The target is a bacterial DUF559 domain-containing protein: MTKNKIIPYKPYLKELARELRKNSTIAKVLLWEQIKARRLGFQFHRQVPMDNYIVDFYCHELMLAIEVDGSTHDDEEAVQLDLKRQQKLGNYGVKFLRFEDVDIKNNVENVVKYIEEYIREIE

The starting nanobody, numbered sequentially like the target: QVQLVESGGALVQPGGSLRLSCAASGFTFRLAILRWYRQAPGKEREWVAGMFSFDNSASYEDSVKGRFTISRDDARNTVYLQMNSLKPEDTAVYYCNVQPDFDYWGQGTQVTVSS

Predicted starting complex, target first:
């Protein structure tokens, strides 16, 4: 299959991803309602296992990950781990968009417009 | 590359006003999310305000709503934060940030509100 690159992941992440889908934050629910069912013309999936990690939203066709972060950037160690995660997944060719949860809770329509404009630039 | 330079921080009395500026270069405002953060001594950096550049829609952290206004000037490629009715708890170093890259931070500008 040459259409979509398959990124390996640890099998146990399937169960964890299922739990995360059941317990989504309000911001993730709001964004999902806007991008599910190919609403942007591309298929996104929620809580997608990749390597040792789970990505909040992912489109295989675009190799585009969308992450929703909390409104605080607390711990420098947590920031470094997050940068390593993004770097490692980027080595597979994954592109990232990162939004603050407050951007979504206050302005989800504008977040969607941003994503649409970004997709036009990369396709 | 993206460069961000904050300015306008000062010492002010409670109830005073300041306007912070963030001069940006190396990106287009058409597809950007513009943000202000602040970091008080001994605290973690926190989001204060944001704006989507394509339609100027803005949002604010609850404690600053009605007092702070984010705006921009496309001709000068500059983002502003108008801060009114300043309180001692607004004392912090203020940073601007521009997506698509969270790693772009300026040196910040110090705002001190004396009690």
């Amino acid at each position: 299959m040459t259409k979509n690159k398959i990124i390996p992941y640890k099998p146990y992440l399937k169960e964890l991803a299922r739990e995360l889908r059941k317990n989504s934050t309000i911001a993730k629910v709001l964004l999902w309602e806007q991008i599910k069912a190919r609403r942007l013309g591309f298929q996104f999936h929620r809580q997608v296992p990749m390597d040792n990690y789970i990505v909040d939203f992912y489109c295989h066709e675009l190799m585009l990950a969308i992450e929703v972060d909390g409104s605080t950037h607390d711990d420098e160690e947590a920031v470094q781990l997050d940068l390593k995660r993004q770097q490692k997944l980027g080595n597979y060719g994954v592109k990232f968009l990162r939004f603050e949860d407050v951007d979504i809770k206050n302005n989800v329509e504008n977040v969607v417009k941003y994503i649409e404009e970004y997709i036009r630039e990369i396709e | 590359q993206v460069q961000l330079v904050e300015s306008g921080g000062a010492l002010v009395q409670p109830g005073g006003s300041l306007r912070l500026s963030c001069a940006a270069s190396g990106f287009t405002f058409r597809l950007a999310i513009l943000r202000w953060y602040r970091q008080a001594p001994g605290k973690e950096r926190e989001w204060v305000a944001g704006m989507f550049s394509f339609d100027n829609s803005a949002s604010y952290e609850d404690s600053v709503k009605g007092r702070f206004t984010i705006s921009r000037d496309d001709a000068r490629n500059t983002v502003y934060l108008q801060m009114n009715s300043l309180k001692p708890e607004d004392t912090a170093v203020y940073y601007c940030n521009v997506q698509p890259d969270f790693d772009y931070w300026g040196q910040g500008t110090q705002v001190t509100v004396s009690s």

All structures and outcomes here are computed, with no affinity measurements behind them.

The first design makes the change F54D in CDR2, where F54 lies against the target's N110, K113 and Y114. Its affinity probably sinks below that of the reference, for now the starting nanobody. No reliable pose emerges. A short, charged side chain likely cannot replace the ring's broad contact with this helix.

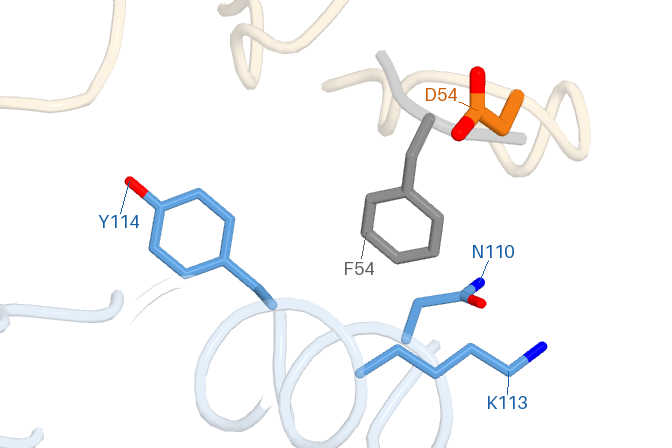
F54D overlaid on the earlier pose, with the old side chain gray, the new one orange and target N110, K113 and Y114 blue. Throughout, dashed lines are the polar contacts of just the one model drawn; the text follows the consensus of the predictions, so the two can differ.

I33Y and R35E alter CDR1, where I33 rests on target F99 and Y114 and R35 forms a salt bridge with target D103. The predicted effect is unfavorable, and the binder's placement becomes uncertain. Tyrosine may crowd the aromatic patch and glutamate may repel the aspartate, but the effects cannot be separated.

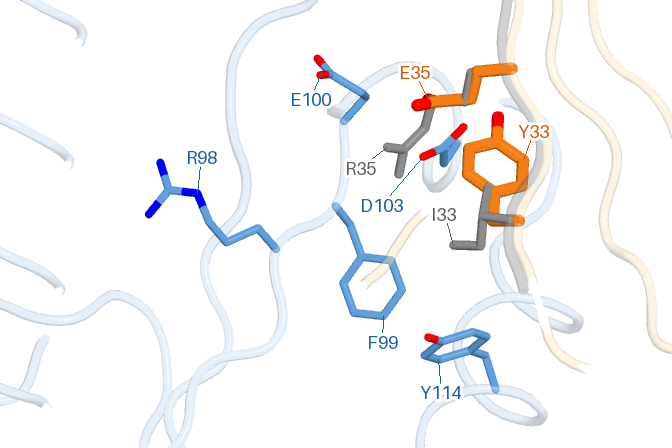
I33Y and R35E overlaid on the earlier pose, near target F99, D103 and Y114.

D55P replaces a CDR2 aspartate that hydrogen-bonds to target N110. Predicted affinity turns out much higher, and this becomes the reference. Proline makes no lasting contact itself, but the backbones of binder L31 and S57 gain hydrogen bonds to target Y114 and N107, and binder W47 meets N106. Framework Y37 loses target H73 and E100. Proline may stiffen the loop in a shape that seats the binder better.

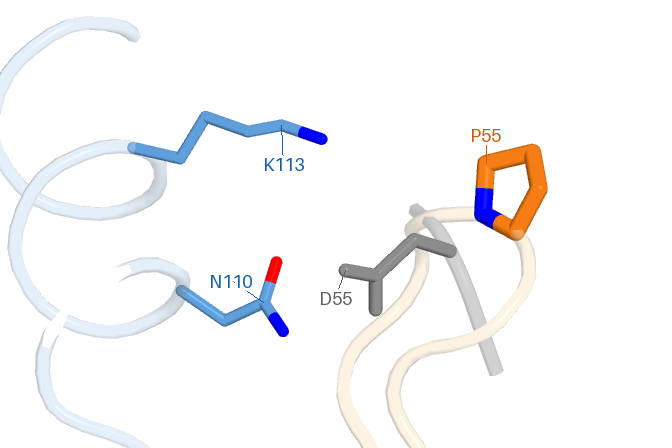
D55P beside target N110 and K113.

P100G and F102R change CDR3, where P100 only grazes target Y114 and F102 has no stable partner in the reference. Owing to the pair, the modelled complex strengthens, and both are kept. The contacts stay much the same and do not explain the gain. Arginine may suit the acidic surface nearby, or glycine may relax the loop.

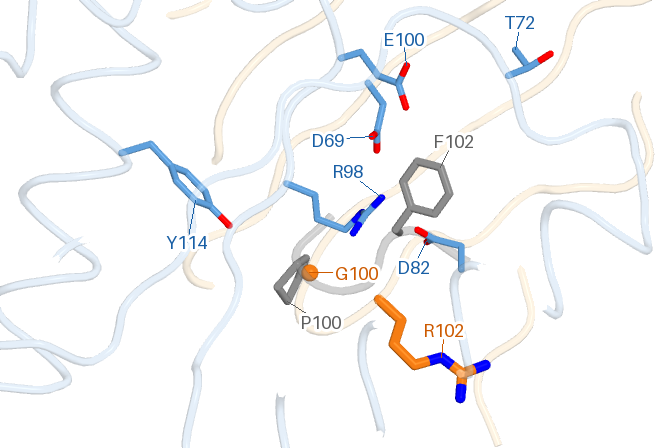
P100G and F102R with target D69, D82, R98, E100 and Y114.

Q99I replaces a CDR3 glutamine that hydrogen-bonds to the backbone of target R98. The variant's affinity probably falls far below the reference, and the binder finds no dependable pose. Isoleucine cannot make that side-chain bond, and its branching may fit poorly against the target's strand.

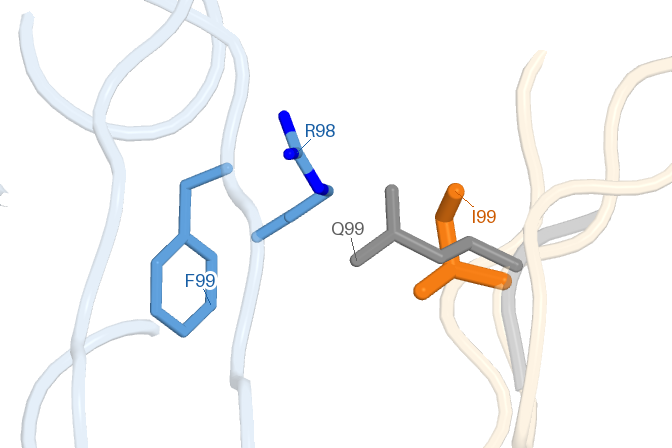
Q99I beside target R98 and F99.

S57V changes a CDR2 serine that lies against target N110 and bonds through its backbone to N107. The prediction is strongly unfavorable. Valine still meets N110, but the backbone bond goes, the pose shifts, and binder W47 and S59 leave target N106. There seems to be little room for a larger side chain.

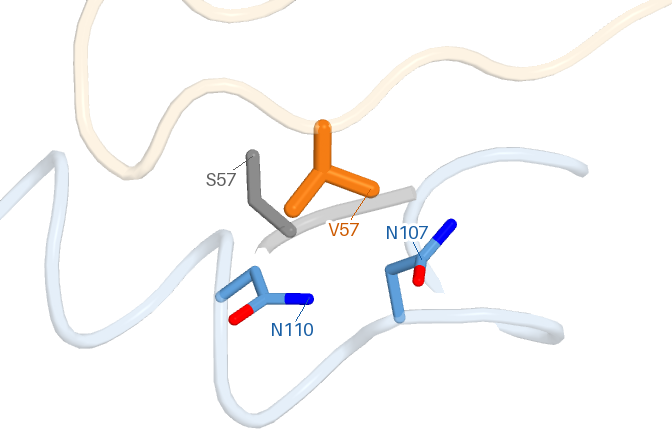
S57V beside target N107 and N110.

N56G and S57G remove that same serine side chain along with its neighbor, which only brushes target N110. Computed affinity turns out lower. G56 gains a backbone hydrogen bond to N110 and G57 retains the one to N107, though it no longer rests on N110. Adjacent glycines may leave the loop too flexible.

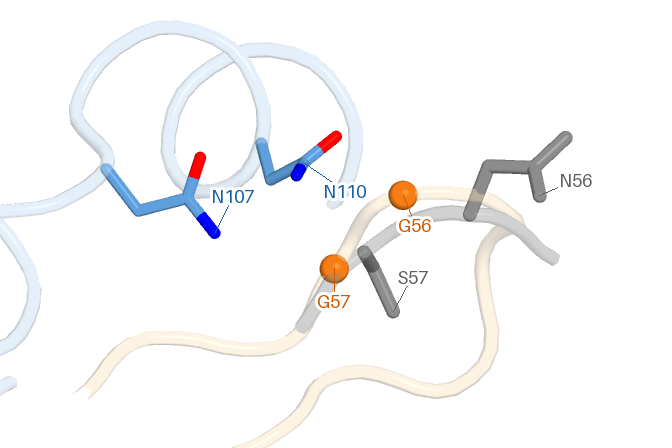
N56G and S57G beside target N107 and N110.

S57Q puts a longer polar residue in place of the serine touching target N107 and N110. With it, the modelled complex weakens sharply. Glutamine reaches N110 but loses the backbone bond to N107, and binder F54 leaves N110 and Y114, despite new contacts from binder A32 and P55. Since valine also fares badly, size is a likelier problem than polarity.

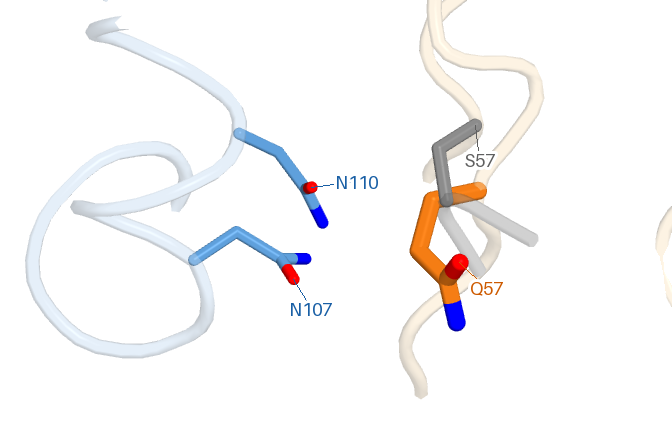
S57Q beside target N107 and N110.

I33A trims the CDR1 side chain resting on target F99 and Y114. Affinity probably drops well below the reference. Alanine reaches neither ring and only skims target D103. Binder F52 picks up F99 and D103, apparently without making up for the lost hydrophobic bulk.

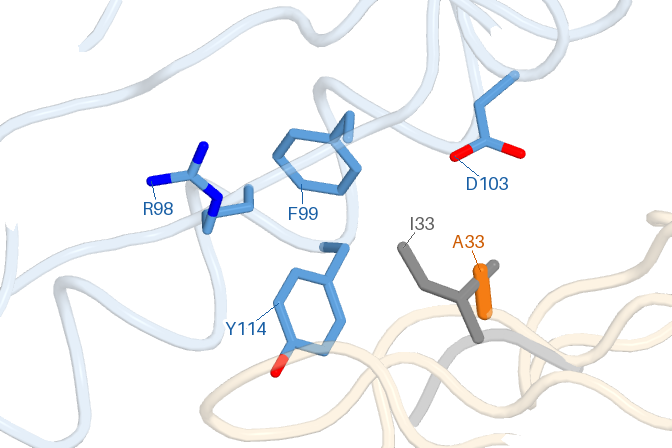
I33A with target F99, D103 and Y114.

L31M and I33L are conservative CDR1 changes. L31 lies along target Y114, E117 and E121, with a backbone bond to Y114, while I33 contacts F99 and Y114. The pair is predicted to be unfavorable. L33 keeps its partners, whereas M31 holds Y114 but loses the glutamates. That reduced coverage may be the cost, though the altered shape at 33 could also matter.

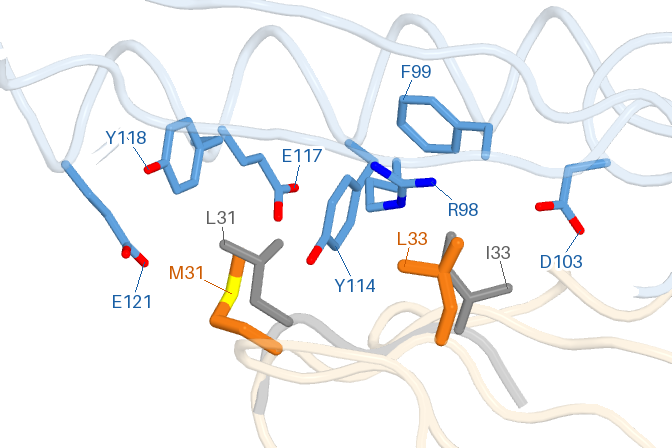
L31M and I33L with target F99, Y114, E117 and E121.

S53T changes a CDR2 residue with no regular partner, and D103S removes a binder CDR3 aspartate close to target E100. Predicted affinity turns out higher, and both changes enter the reference. Neither new residue makes a lasting contact, but CDR2 resettles: P55 meets target N110 and K113, F54 leaves N110 and Y114, and S57 bonds to N110 instead of N107. Relief of charge repulsion is a plausible reason, although threonine may contribute.

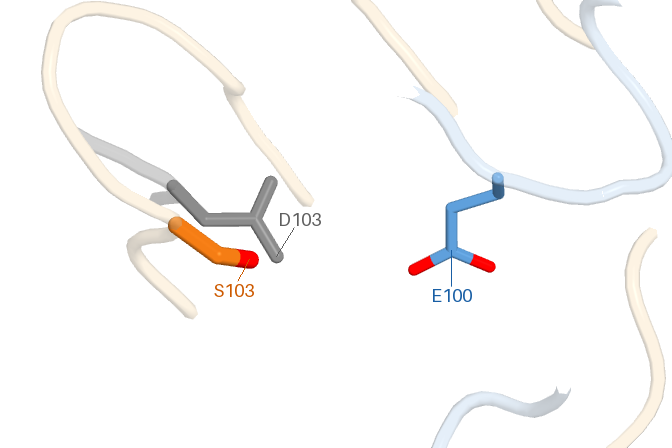
Binder D103S beside target E100.

S57G and A58T change the serine now bonded to target N110 and a CDR2 neighbor with no steady partner. The modelled complex stays about as strong, and the reference stands. G57 lightly touches N107 and N110, T58 grazes N107, and binder F54 loses K113. The serine's bond appears dispensable if the residue stays small, unless threonine is compensating.

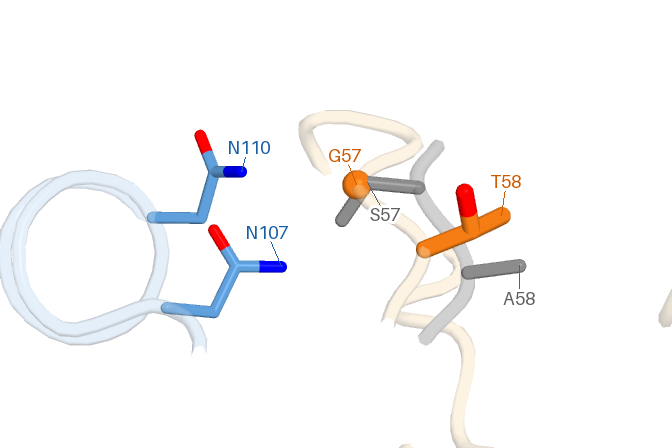
S57G and A58T beside target N107 and N110.

L31F and Q99W bring in aromatic rings where L31 lies along target Y114, E117 and Y118 and Q99 leans on R98. The variant's affinity probably sinks far below the reference. W99 reaches target L97 as well as R98, but F31 loses Y118 and the backbone bond to Y114, and binder I33 leaves target D103. Either ring may be too bulky for close seating.

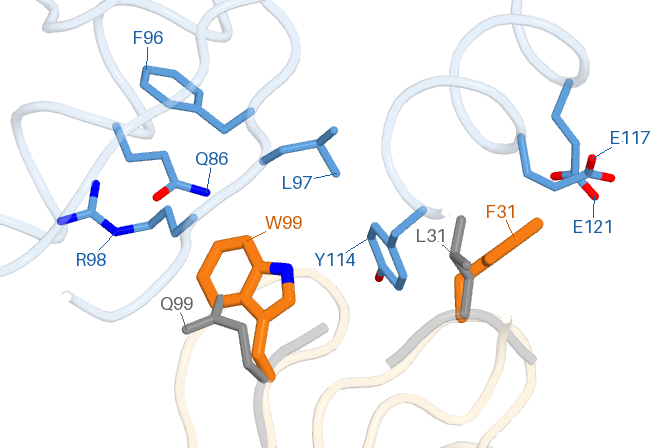
L31F and Q99W with target L97, R98, Y114 and E117.

F52V and S57F alter CDR2, where F52 covers target N110, V111 and Y114 and S57 bonds to N110. The computed effect is highly unfavorable, with no trustworthy pose. Valine probably leaves a hydrophobic gap, while phenylalanine adds bulk at a position that already seems cramped. Either could be responsible.

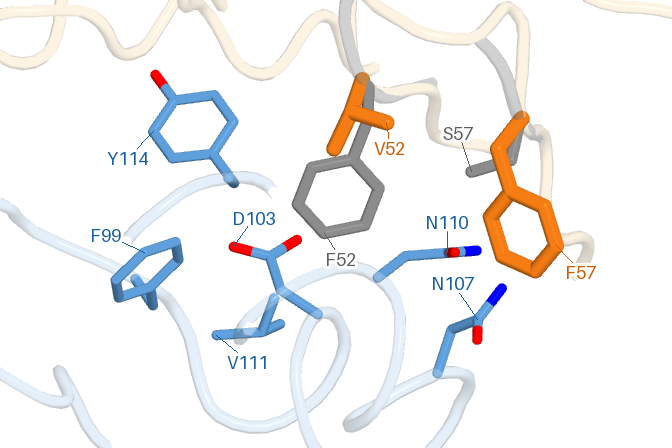
F52V and S57F overlaid on the earlier pose, near target N110, V111 and Y114.

G100T and R102Q revisit CDR3, where G100 has no stable contact and R102 rests on target L83. Predicted affinity turns out essentially unchanged, and neither is kept. T100 has no partner either, Q102 brushes target Q86, and framework W105 moves from target T72 to H73. Neither glycine nor a positive charge seems essential here.

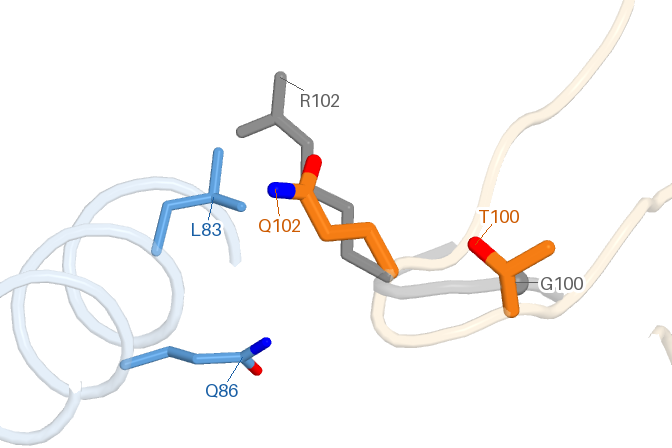
G100T and R102Q with target L83 and Q86.

L31W enlarges the CDR1 leucine that meets target Y114, E117 and Y118. Owing to this change, the complex is expected to weaken. Tryptophan keeps those partners and adds a hydrogen bond to E121, while binder F54 loses K113. The contacts do not readily explain the decline; leucine's compact shape may simply fit the helix better.

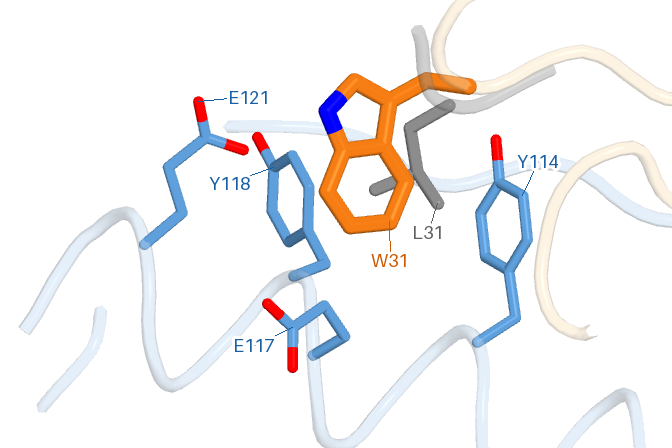
L31W beside target Y114, E117, Y118 and E121.

F52Y and F54Y add hydroxyls to the CDR2 rings, F52 against target N110, V111 and Y114, and F54 against K113 and E117. Affinity probably falls far below the reference. Y54 keeps its partners, while Y52 leaves N110, meets F99 and hydrogen-bonds to target D103. Binder I33 loses that aspartate, R35 loses E100, and framework R45 loses its salt bridge to D74. A hydroxyl in the hydrophobic center may disturb the fit, though neither change is tested alone.

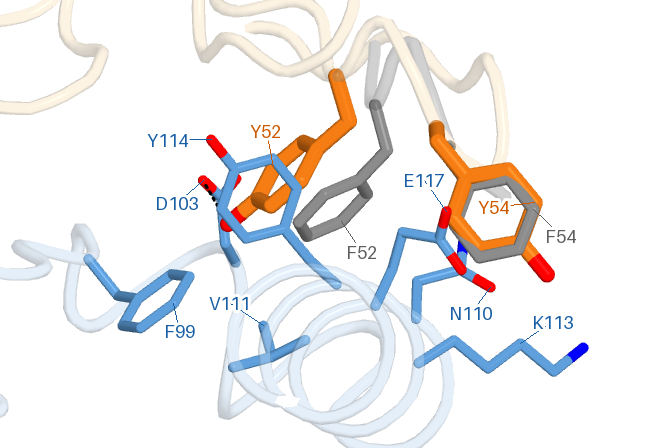
F52Y and F54Y with target F99, D103, V111, K113 and E117.

P55D restores aspartate in place of the proline now resting on target N110 and K113. The predicted effect is unfavorable. D55 makes only faint contact with N110, supporting the idea that proline helps through loop shape and close fit.

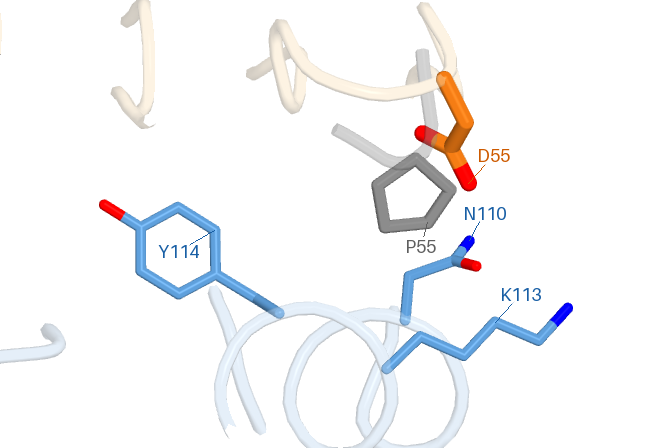
P55D beside target N110, K113 and Y114.

The best design carries S53T, D55P, P100G, F102R and D103S, and is predicted to bind far better than the start, with a confidently modelled interface: QVQLVESGGALVQPGGSLRLSCAASGFTFRLAILRWYRQAPGKEREWVAGMFTFPNSASYEDSVKGRFTISRDDARNTVYLQMNSLKPEDTAVYYCNVQGDRSYWGQGTQVTVSS

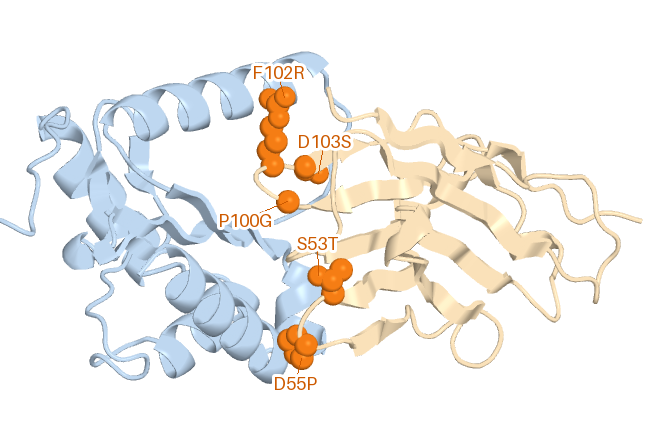
The whole complex, with the target pale blue, the binder pale orange and the changed side chains as orange spheres.

The predictions favor a closely fitted hydrophobic center over target F99, V111 and Y114, supplied by isoleucine at binder position 33 and phenylalanine at 52. Along the target's helix from N110 to Y118, they favor leucine at 31, phenylalanine at 54, proline at 55 and a small residue such as serine at 57. Glutamine suits position 99, beside target R98, while 100 and 102 appear more tolerant.

Around this center the target is acidic. In the model, binder R30 pairs with target E117 and E121, R35 with target D103, and R45 with D74, and a neutral residue at binder 103 avoids a like charge near target E100. The predictions argue against shrinking 33, enlarging 31 or 57, and placing aspartate at 54 or 55, and, less certainly because the changes come in pairs, against tyrosines at 52 and 54 or a charge reversal at 35. An added hydrogen bond does not by itself bring higher predicted affinity.